# Fitting a helical minibinder to the sheet of adenosylmethionine decarboxylase

How can a helix cover a β-sheet on which greasy side chains sit among histidines and a lysine? This site on adenosylmethionine decarboxylase from Pseudomonadota posed that problem: burying its nonpolar surface without stranding polar groups.

Target sequence: MTERLPPIVPPGQHLLIDFWGARHLTDLSRIEKALREAAEACGATILKLMLHGFGEGAGITGVAILAESHISIHTWPELDYAALDIFMCGACDPQKALPCLRAHFEPSTESIISHRRGGTSAQAIK

Starting binder, 72 residues: GNGASSAARKRLMIALTEEGFALISELDERGKVPEARLRRLWHRLISALVEDNDEEEIRRVARELRRLLAAS

Here is the predicted structure of the unmutated complex.
């Protein structure tokens, strides 16, 4: 454990996505395809994808784990609502996932909040 | 420390989370634990893995899930 040089924190972007009036919220195989296409659109490779449906007609929750990135989803079919979060680091642009996600979920309205994370100056704490 | 690489630790945490998800799926299939509780346990696993980088929380949830399974 010699010296602990501060790591270089790669820059990243985190999207918080709300889809209202959304469809296809109970279809595990469609949601899996949507998440794989979203990752591909961003140029990312899925290391692991885990989805679970909580009974017939109930919502689905899941996560696609990418190397230093992720996509998560939670659906509430009883509210026609889906919440997704996408974090991508490096050169990947999570905005590129939005067209395929919109095509899959067909929301009537949406909210997207974007946060930048990390960067080369993160080492200046204290 | 720099110990085992951050990639190796991430792979370990993914594997532990997969075990937790498998336990949640089994409990859900048996139908003896309320869905709302299973959703909260699922959310704890995801947050520990992707937001908090908290291996011990993953292990705590897995232990709780095993206790629930043993009781069901």
């Amino acid at each position: 454990m010699t010296e602990r040089l501060p790591p270089i924190v790669p820059p990243g972007q985190h999207l918080l996505i709300d889809f209202w009036g959304a469809r296809h919220l109970t279809d595990l195989s469609r949601i899996e395809k949507a998440l794989r296409e979203a990752a591909e659109a961003c140029g990312a490779t899925i290391l692991k994808l885990m989805l679970h449906g909580f009974g017939e007609g109930a919502g689905i929750t899941g996560v696609a784990i990418l190397a230093e990135s992720h996509i998560s989803i939670h659906t509430w079919p009883e509210l026609d609502y889906a919440a997704l979060d996408i974090f991508m680091c490096g050169a990947c642009d999570p905005q590129k996932a939005l067209p395929c996600l919109r095509a899959h979920f067909e929301p009537s309205t949406e909210s997207i909040i974007s946060h930048r994370r990390g960067g080369t100056s993160a080492q200046a704490i204290k | 420390g720099n110990g085992a690489s951050s990639a190796a630790r991430k792979r370990l945490m993914i594997a532990l989370t997969e075990e937790g998800f498998a336990l949640i799926s089994e409990l859900d299939e048996r139908g003896k634990v309320p869905e709302a509780r299973l959703r909260r346990l699922w959310h704890r696993l995801i947050s520990a893995l992707v937001e908090d980088n908290d291996e011990e929380e993953i292990r705590r949830v897995a232990r709780e899930l095993r206790r629930l399974l043993a009781a069901s």

The starting design laid its first two helices across the sheet. Each trial changed binder residues in the parent, the best design up to that point. All structures and binding effects here were computed, and however plausible, they remain predictions.

## The Lys48 and Ile65 edge

Trial 1 made Gly1Val and Ile14Gln, which were predicted to hurt binding. Gly1 had no steady contact, whereas Ile14 lay against target Lys48 and Ile65. The variant could not be placed reliably, perhaps because a polar amide suited that patch poorly.

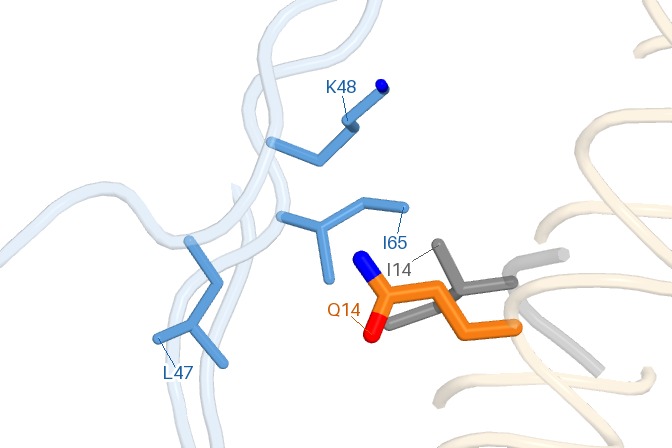
Ile14Gln near target Leu47, Lys48 and Ile65, with the old side chain gray, the new one orange and the target's residues blue. Each close-up shows one of several predicted models, with close polar atoms joined by dashes; the text goes by what most predictions agree on, which may be fewer bonds.

With Ile14Phe and Glu18Leu in trial 2, the model gave looser binding and an uncertain pose. Glu18 had packed on target Lys48 and Met50 and formed a salt bridge with the lysine. Leucine could not supply that charge, and the ring at 14 may also have fitted badly.

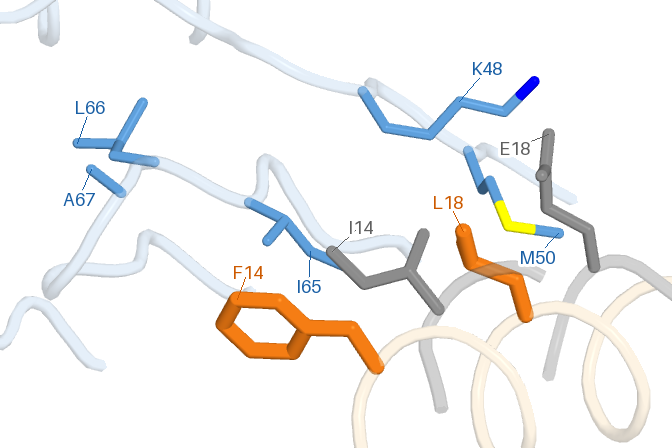
Ile14Phe and Glu18Leu beside target Lys48, Met50 and Ile65.

In trial 3, Glu18Leu with Leu49Val underperformed the parent in predicted binding. No dependable pose emerged. Besides removing the acid, this pair shortened a side chain that had reached target Ile65.

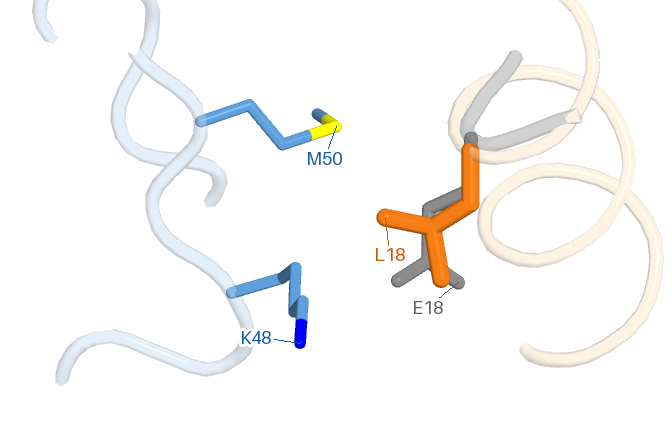
Glu18Leu beside target Lys48 and Met50.

Trial 4, Glu18Ile with Leu49Ile, left the parent the better predicted binder. The placement was again unresolved. Loss of the salt bridge was a plausible common cause in these variants, though each had a second change.

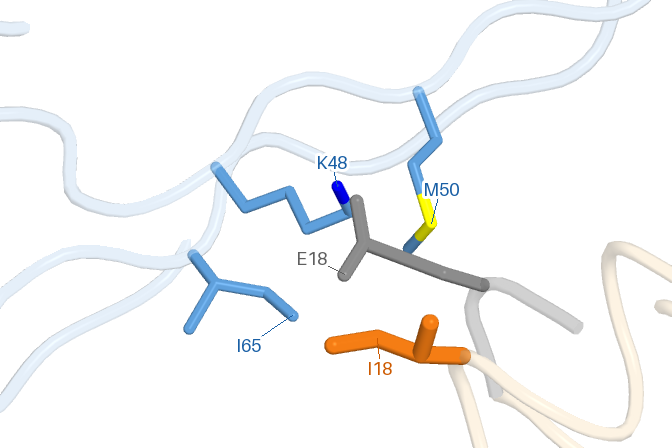
Glu18Ile near target Lys48, Met50 and Ile65.

## Around His52, Phe54 and the central strands

Trial 5 brought Asp28Lys and Leu38Met, which hurt predicted binding and left the pose in doubt. Asp28 had hydrogen-bonded to target His52, while Leu38 only grazed target Phe54. Replacing an acceptor with a positively charged donor may have spoiled the histidine pairing.

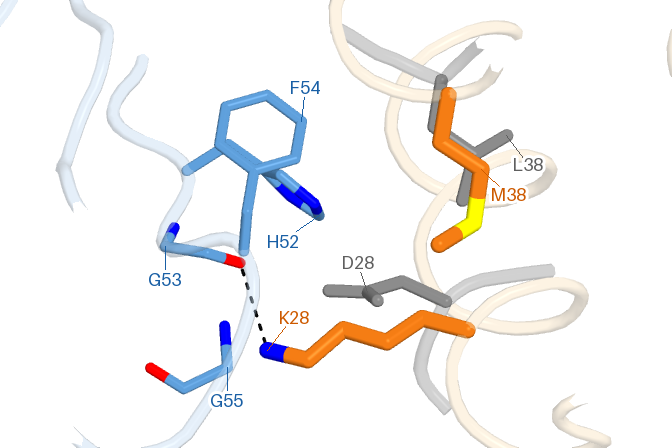
Asp28Lys and Leu38Met near target His52 and Phe54.

With Glu35Ala and Ile46Thr in trial 6, predicted binding held about steady. Ala35 still met target Phe54, and Thr46 still met target Val63. Binder Ile24 and Asp28 gained contact with Phe54, while binder His43 stopped packing on target His74. The smaller side chains seemed tolerable, but were not kept.

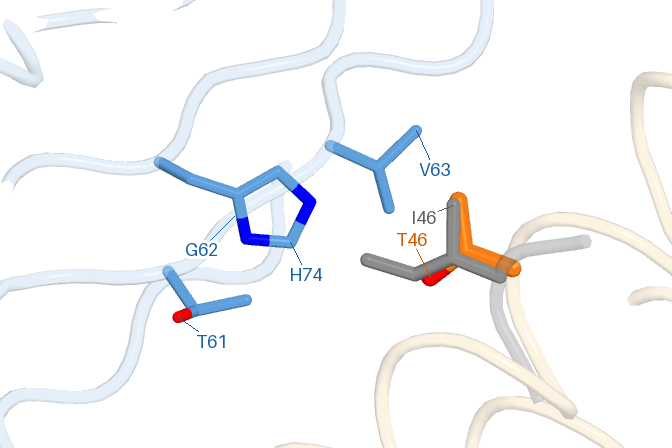
Ile46Thr among target Thr61, Val63 and His74.

In trial 7, Phe21Leu with Trp42Phe far outperformed the parent in predicted binding. Leu21 kept target Met50 and exchanged Val63 for His52. Phe42 gave up the indole's hydrogen bond to target Thr61 and its contact with Leu51, but still covered Met50, His52, Phe54, Thr61 and Gly62.

Binder Thr17, Ile24 and Arg39 picked up contacts, although Ile14 lost target Ile65. Reducing the central bulk may have let the helices settle better. Both changes were carried forward.

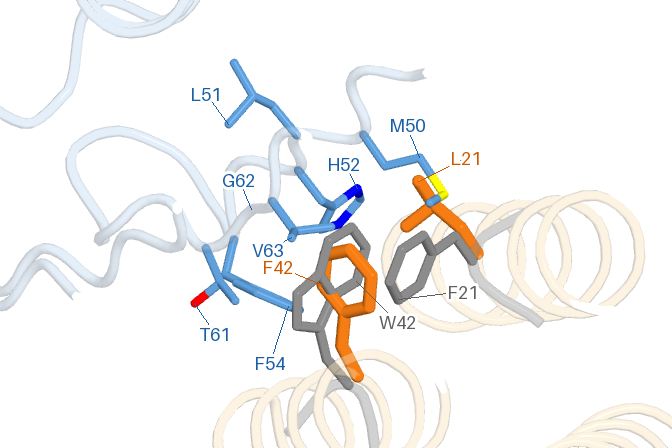
Trp42Phe and Phe21Leu over target Met50, His52, Phe54, Thr61 and Val63.

Trial 8, Glu35Val with Arg39Phe, left the new parent much the better predicted binder. Both original residues had touched target Phe54, and Arg39 also hydrogen-bonded to target Thr61 and the Thr75 backbone. A phenyl ring could make neither bond, which may explain the lack of a credible pose.

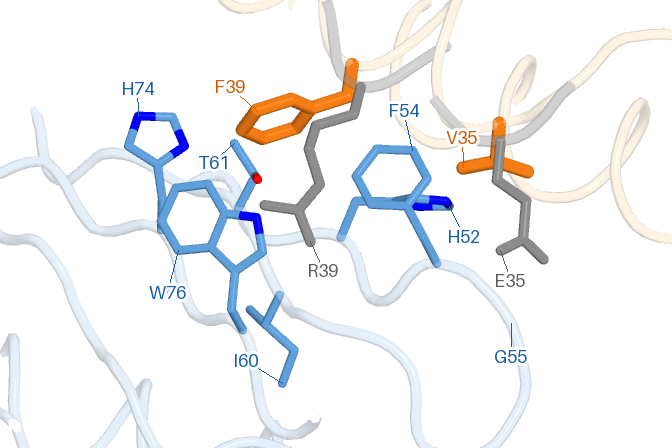
Arg39Phe and Glu35Val laid onto the earlier design's pose, near target Phe54, Thr61 and Trp76.

Trial 9 made Glu35Asp and Leu38Phe, and predicted binding suffered badly. Both positions had packed on target Phe54, and the variant had no trustworthy placement. Since alanine had been tolerated at 35, I suspected crowding by the new ring, though aspartate's weak helix preference could also have mattered.

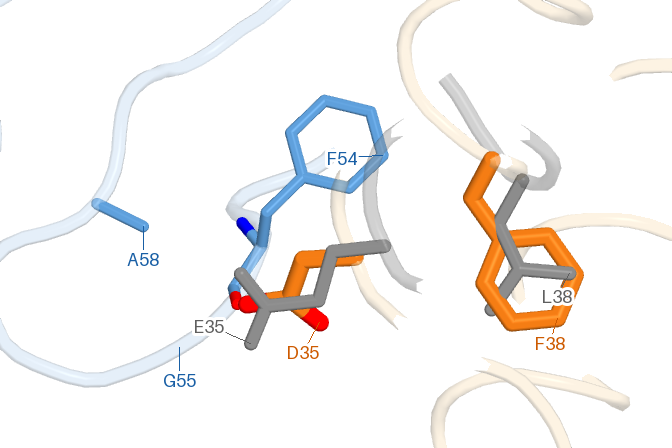
Glu35Asp and Leu38Phe beside target Phe54, Gly55 and Ala58.

## Across the face of the sheet

With Leu21Asn, Ile24Tyr, Ile46Leu and Val50Ser in trial 10, modelled binding was far looser. In the parent, Leu21 covered target Met50 and His52, Ile24 met Phe54, Ile46 met Gly62 and Val63, and Val50 met His70. Adding polar groups across this footprint probably cost nonpolar packing, but the uncertain pose singled out no change.

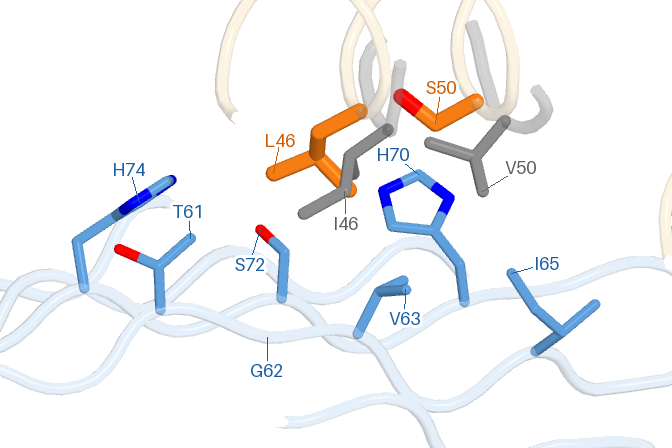
Ile46Leu and Val50Ser laid onto the earlier design's pose, near target Gly62, Val63 and His70.

In trial 11, Ile14Trp, Leu38Ile, Phe42Leu and Leu49Ile fell far short of the parent in predicted binding. These changes removed the central ring and reshaped side chains facing target Lys48, Phe54 and Ile65. All were hydrophobic, yet no convincing pose resulted, suggesting that shape mattered too.

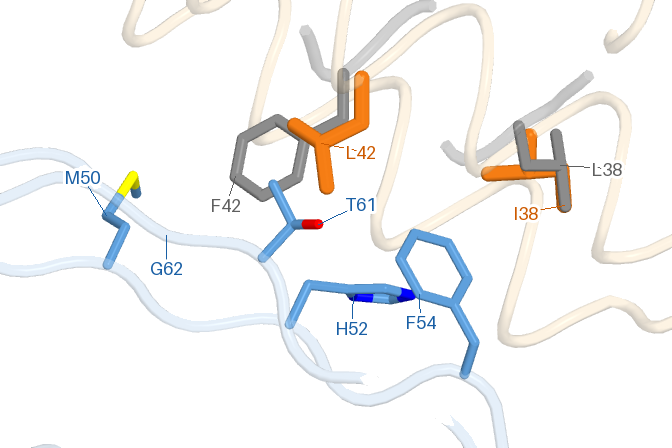
Phe42Leu and Leu38Ile near target Met50, His52, Phe54 and Thr61.

Trial 12, Ser25Ile with Leu49Lys, left the parent far ahead as a predicted binder. Ile25 rested on target His52 but could not make the serine's hydrogen bond, and Lys49 merely brushed target Ile65. Binder Thr17, Leu21 and Ile46 also lost contacts, while Ile14 gained some. Each change seemed to put the opposite chemistry against its partner.

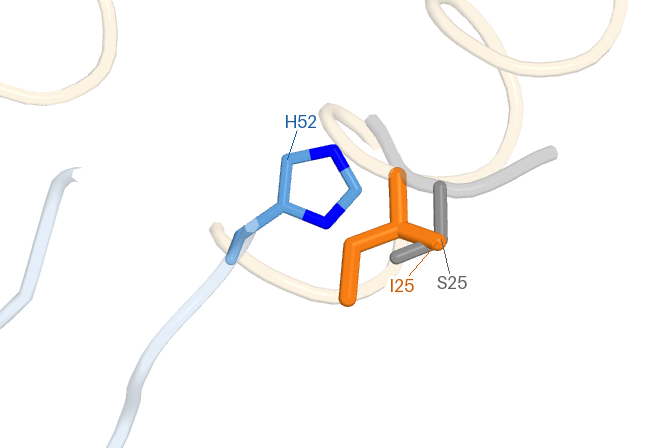
Ser25Ile beside target His52.

Trial 13 paired Arg39Gly with Phe42Leu, and predicted binding was hurt. Gly39 lacked the arginine's hydrogen bonds and hardly reached target Phe54. Leu42 kept target His52, Phe54 and Thr61 but lost Met50 and Gly62. A new contact between binder Ile24 and target His52 apparently did not compensate.

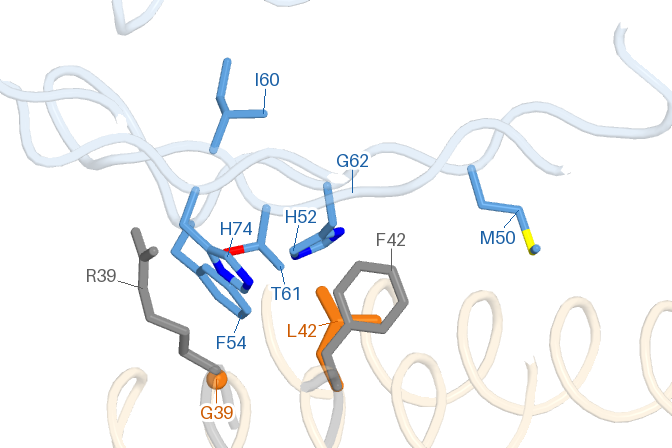
Phe42Leu and Arg39Gly near target Met50, His52, Phe54 and Thr61.

With Leu49Met and Val50Leu in trial 14, predicted binding became much looser. Both residues kept their partners, with Met49 adding target Met50 and Leu50 adding target Val63. Elsewhere, binder Ile24 left target Phe54, Phe42 left Gly62, and Arg39 lost its bond to the Thr75 backbone. Longer side chains at this end may have levered the rest out of position.

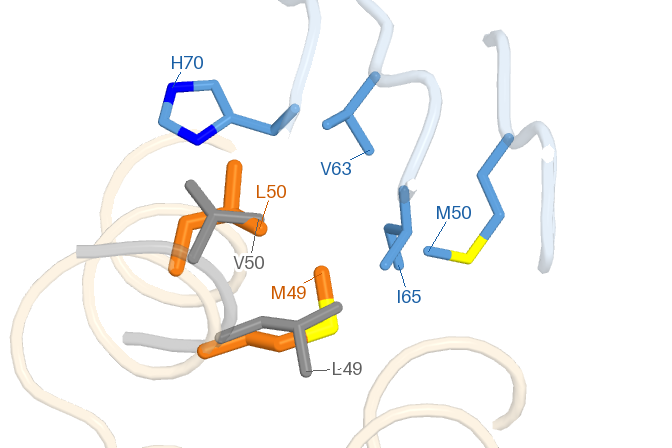
Val50Leu and Leu49Met against target Met50, Val63, Ile65 and His70.

## The Met50 to Gly62 surface and its flanks

In trial 15, Lys10Leu, Leu21Phe, Glu29Arg and Ala36Pro far outperformed the parent in predicted binding, and all were carried forward. Phe21 kept target Met50 and traded His52 for Leu51 and Gly62. Leu10 skimmed target Leu47 where the lysine had skimmed Ile65, and positions 29 and 36 made no steady contact.

Binder Arg39 gained target Trp76, but some other packing was lost and binder Glu35 came near the like-charged target Glu78. The restored ring may have fitted better beside Phe42 than beside Trp42, but the contacts did not fully explain so large a gain.

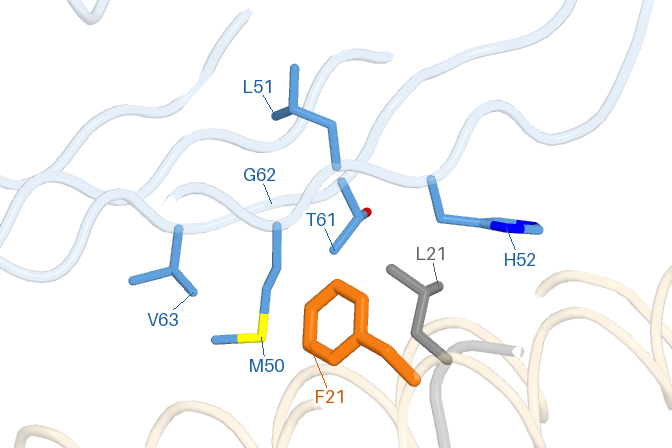
Leu21Phe over target Met50, Leu51, His52 and Gly62.

Trial 16, Glu18Gln with Asp28Ser, left this parent much the stronger predicted binder. Gln18 preserved the packing on target Lys48 and Met50 but lost the salt bridge. Ser28 still hydrogen-bonded to target His52, without packing against it. With so much retained, the missing negative charges were the likeliest cause.

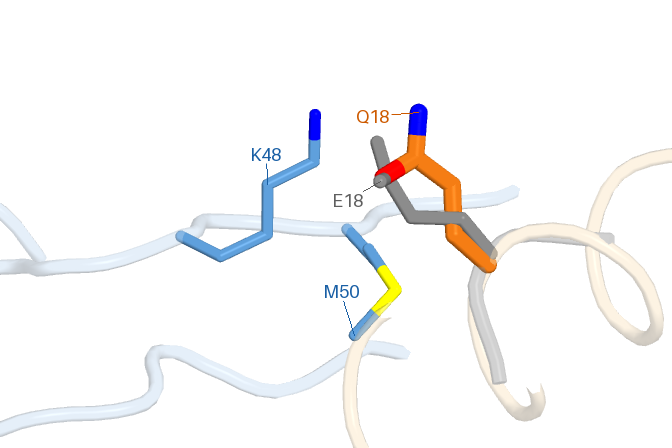
Glu18Gln beside target Lys48 and Met50.

Trial 17 made Phe21Trp and Leu65Ala, which helped predicted binding and were kept. The indole held target Met50, Leu51 and Gly62 and extended onto His52, Thr61 and Val63, although binder Glu18 lost Met50. Glycine leaves a low spot on a sheet that a broad ring can cover. Binder position 65, in the third helix, made no steady contact either way, so the tryptophan was the more probable contributor.

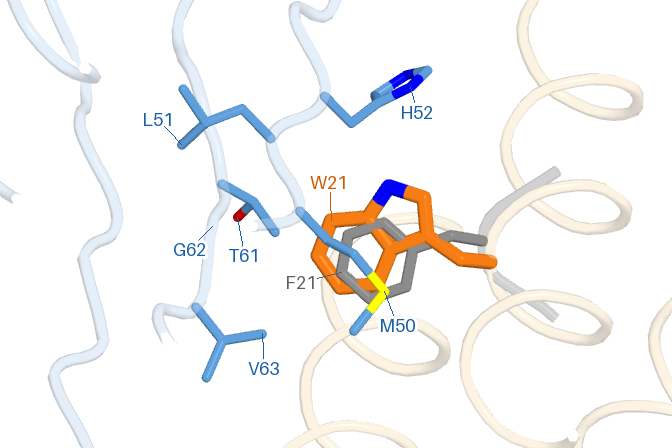
Phe21Trp over target Met50, Leu51, His52, Thr61, Gly62 and Val63.

With Glu18Asp, Glu35Asp, Leu38Ile and Phe42Pro in trial 18, modelled binding was far looser. Asp18 kept the salt bridge to target Lys48, but Asp35 lost Phe54, Ile38 scarcely touched it, and Pro42 let go of His52 and Thr61. Binder Arg39 lost its backbone hydrogen bond, and Trp21 lost target Val63. Proline probably distorted the helix as well as removing its ring.

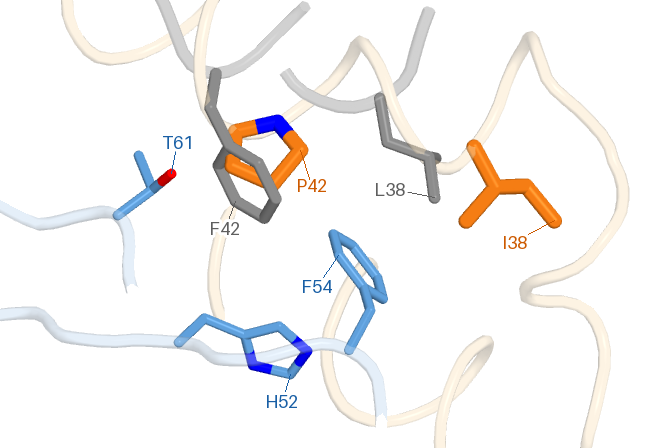
Phe42Pro and Leu38Ile near target His52, Phe54 and Thr61.

## The whole interface

The best design came from trial 17. It differed from the start by Lys10Leu, Phe21Trp, Glu29Arg, Ala36Pro, Trp42Phe and Leu65Ala, and had a confidently modelled interface with far better predicted binding.

Final binder: GNGASSAARLRLMIALTEEGWALISELDRRGKVPEPRLRRLFHRLISALVEDNDEEEIRRVAREARRLLAAS

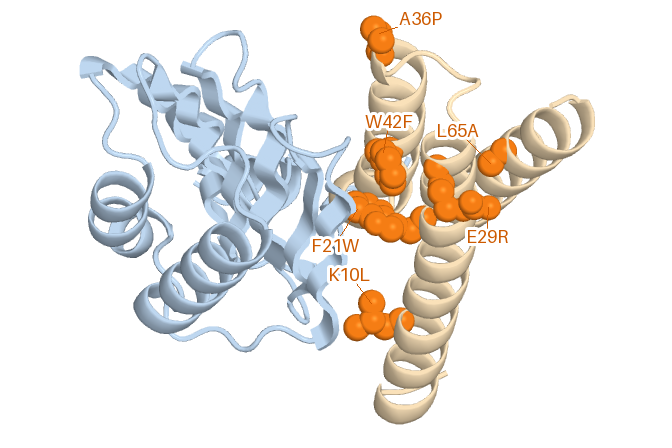
The final complex, with the target pale blue, the binder pale orange and side chains that differ from the start as orange spheres.

Since changes always came in groups, the preferences at single positions remained inferences. The predictions favored an aromatic center: binder Trp21 across target Met50 and Gly62, with Phe42 against target His52, Phe54 and Thr61. Around it they favored modest aliphatic side chains at binder positions 14, 38, 46, 49 and 50, although 46 tolerated threonine.

They also favored specific polar partners: binder Glu18 for target Lys48, Ser25 and Asp28 for target His52, and Arg39 for the target Thr75 backbone. The moves to avoid, by these predictions, were stripping those polar groups, adding bulk at 14, 38, 49 or 50, and giving up the aromatic ring at 42.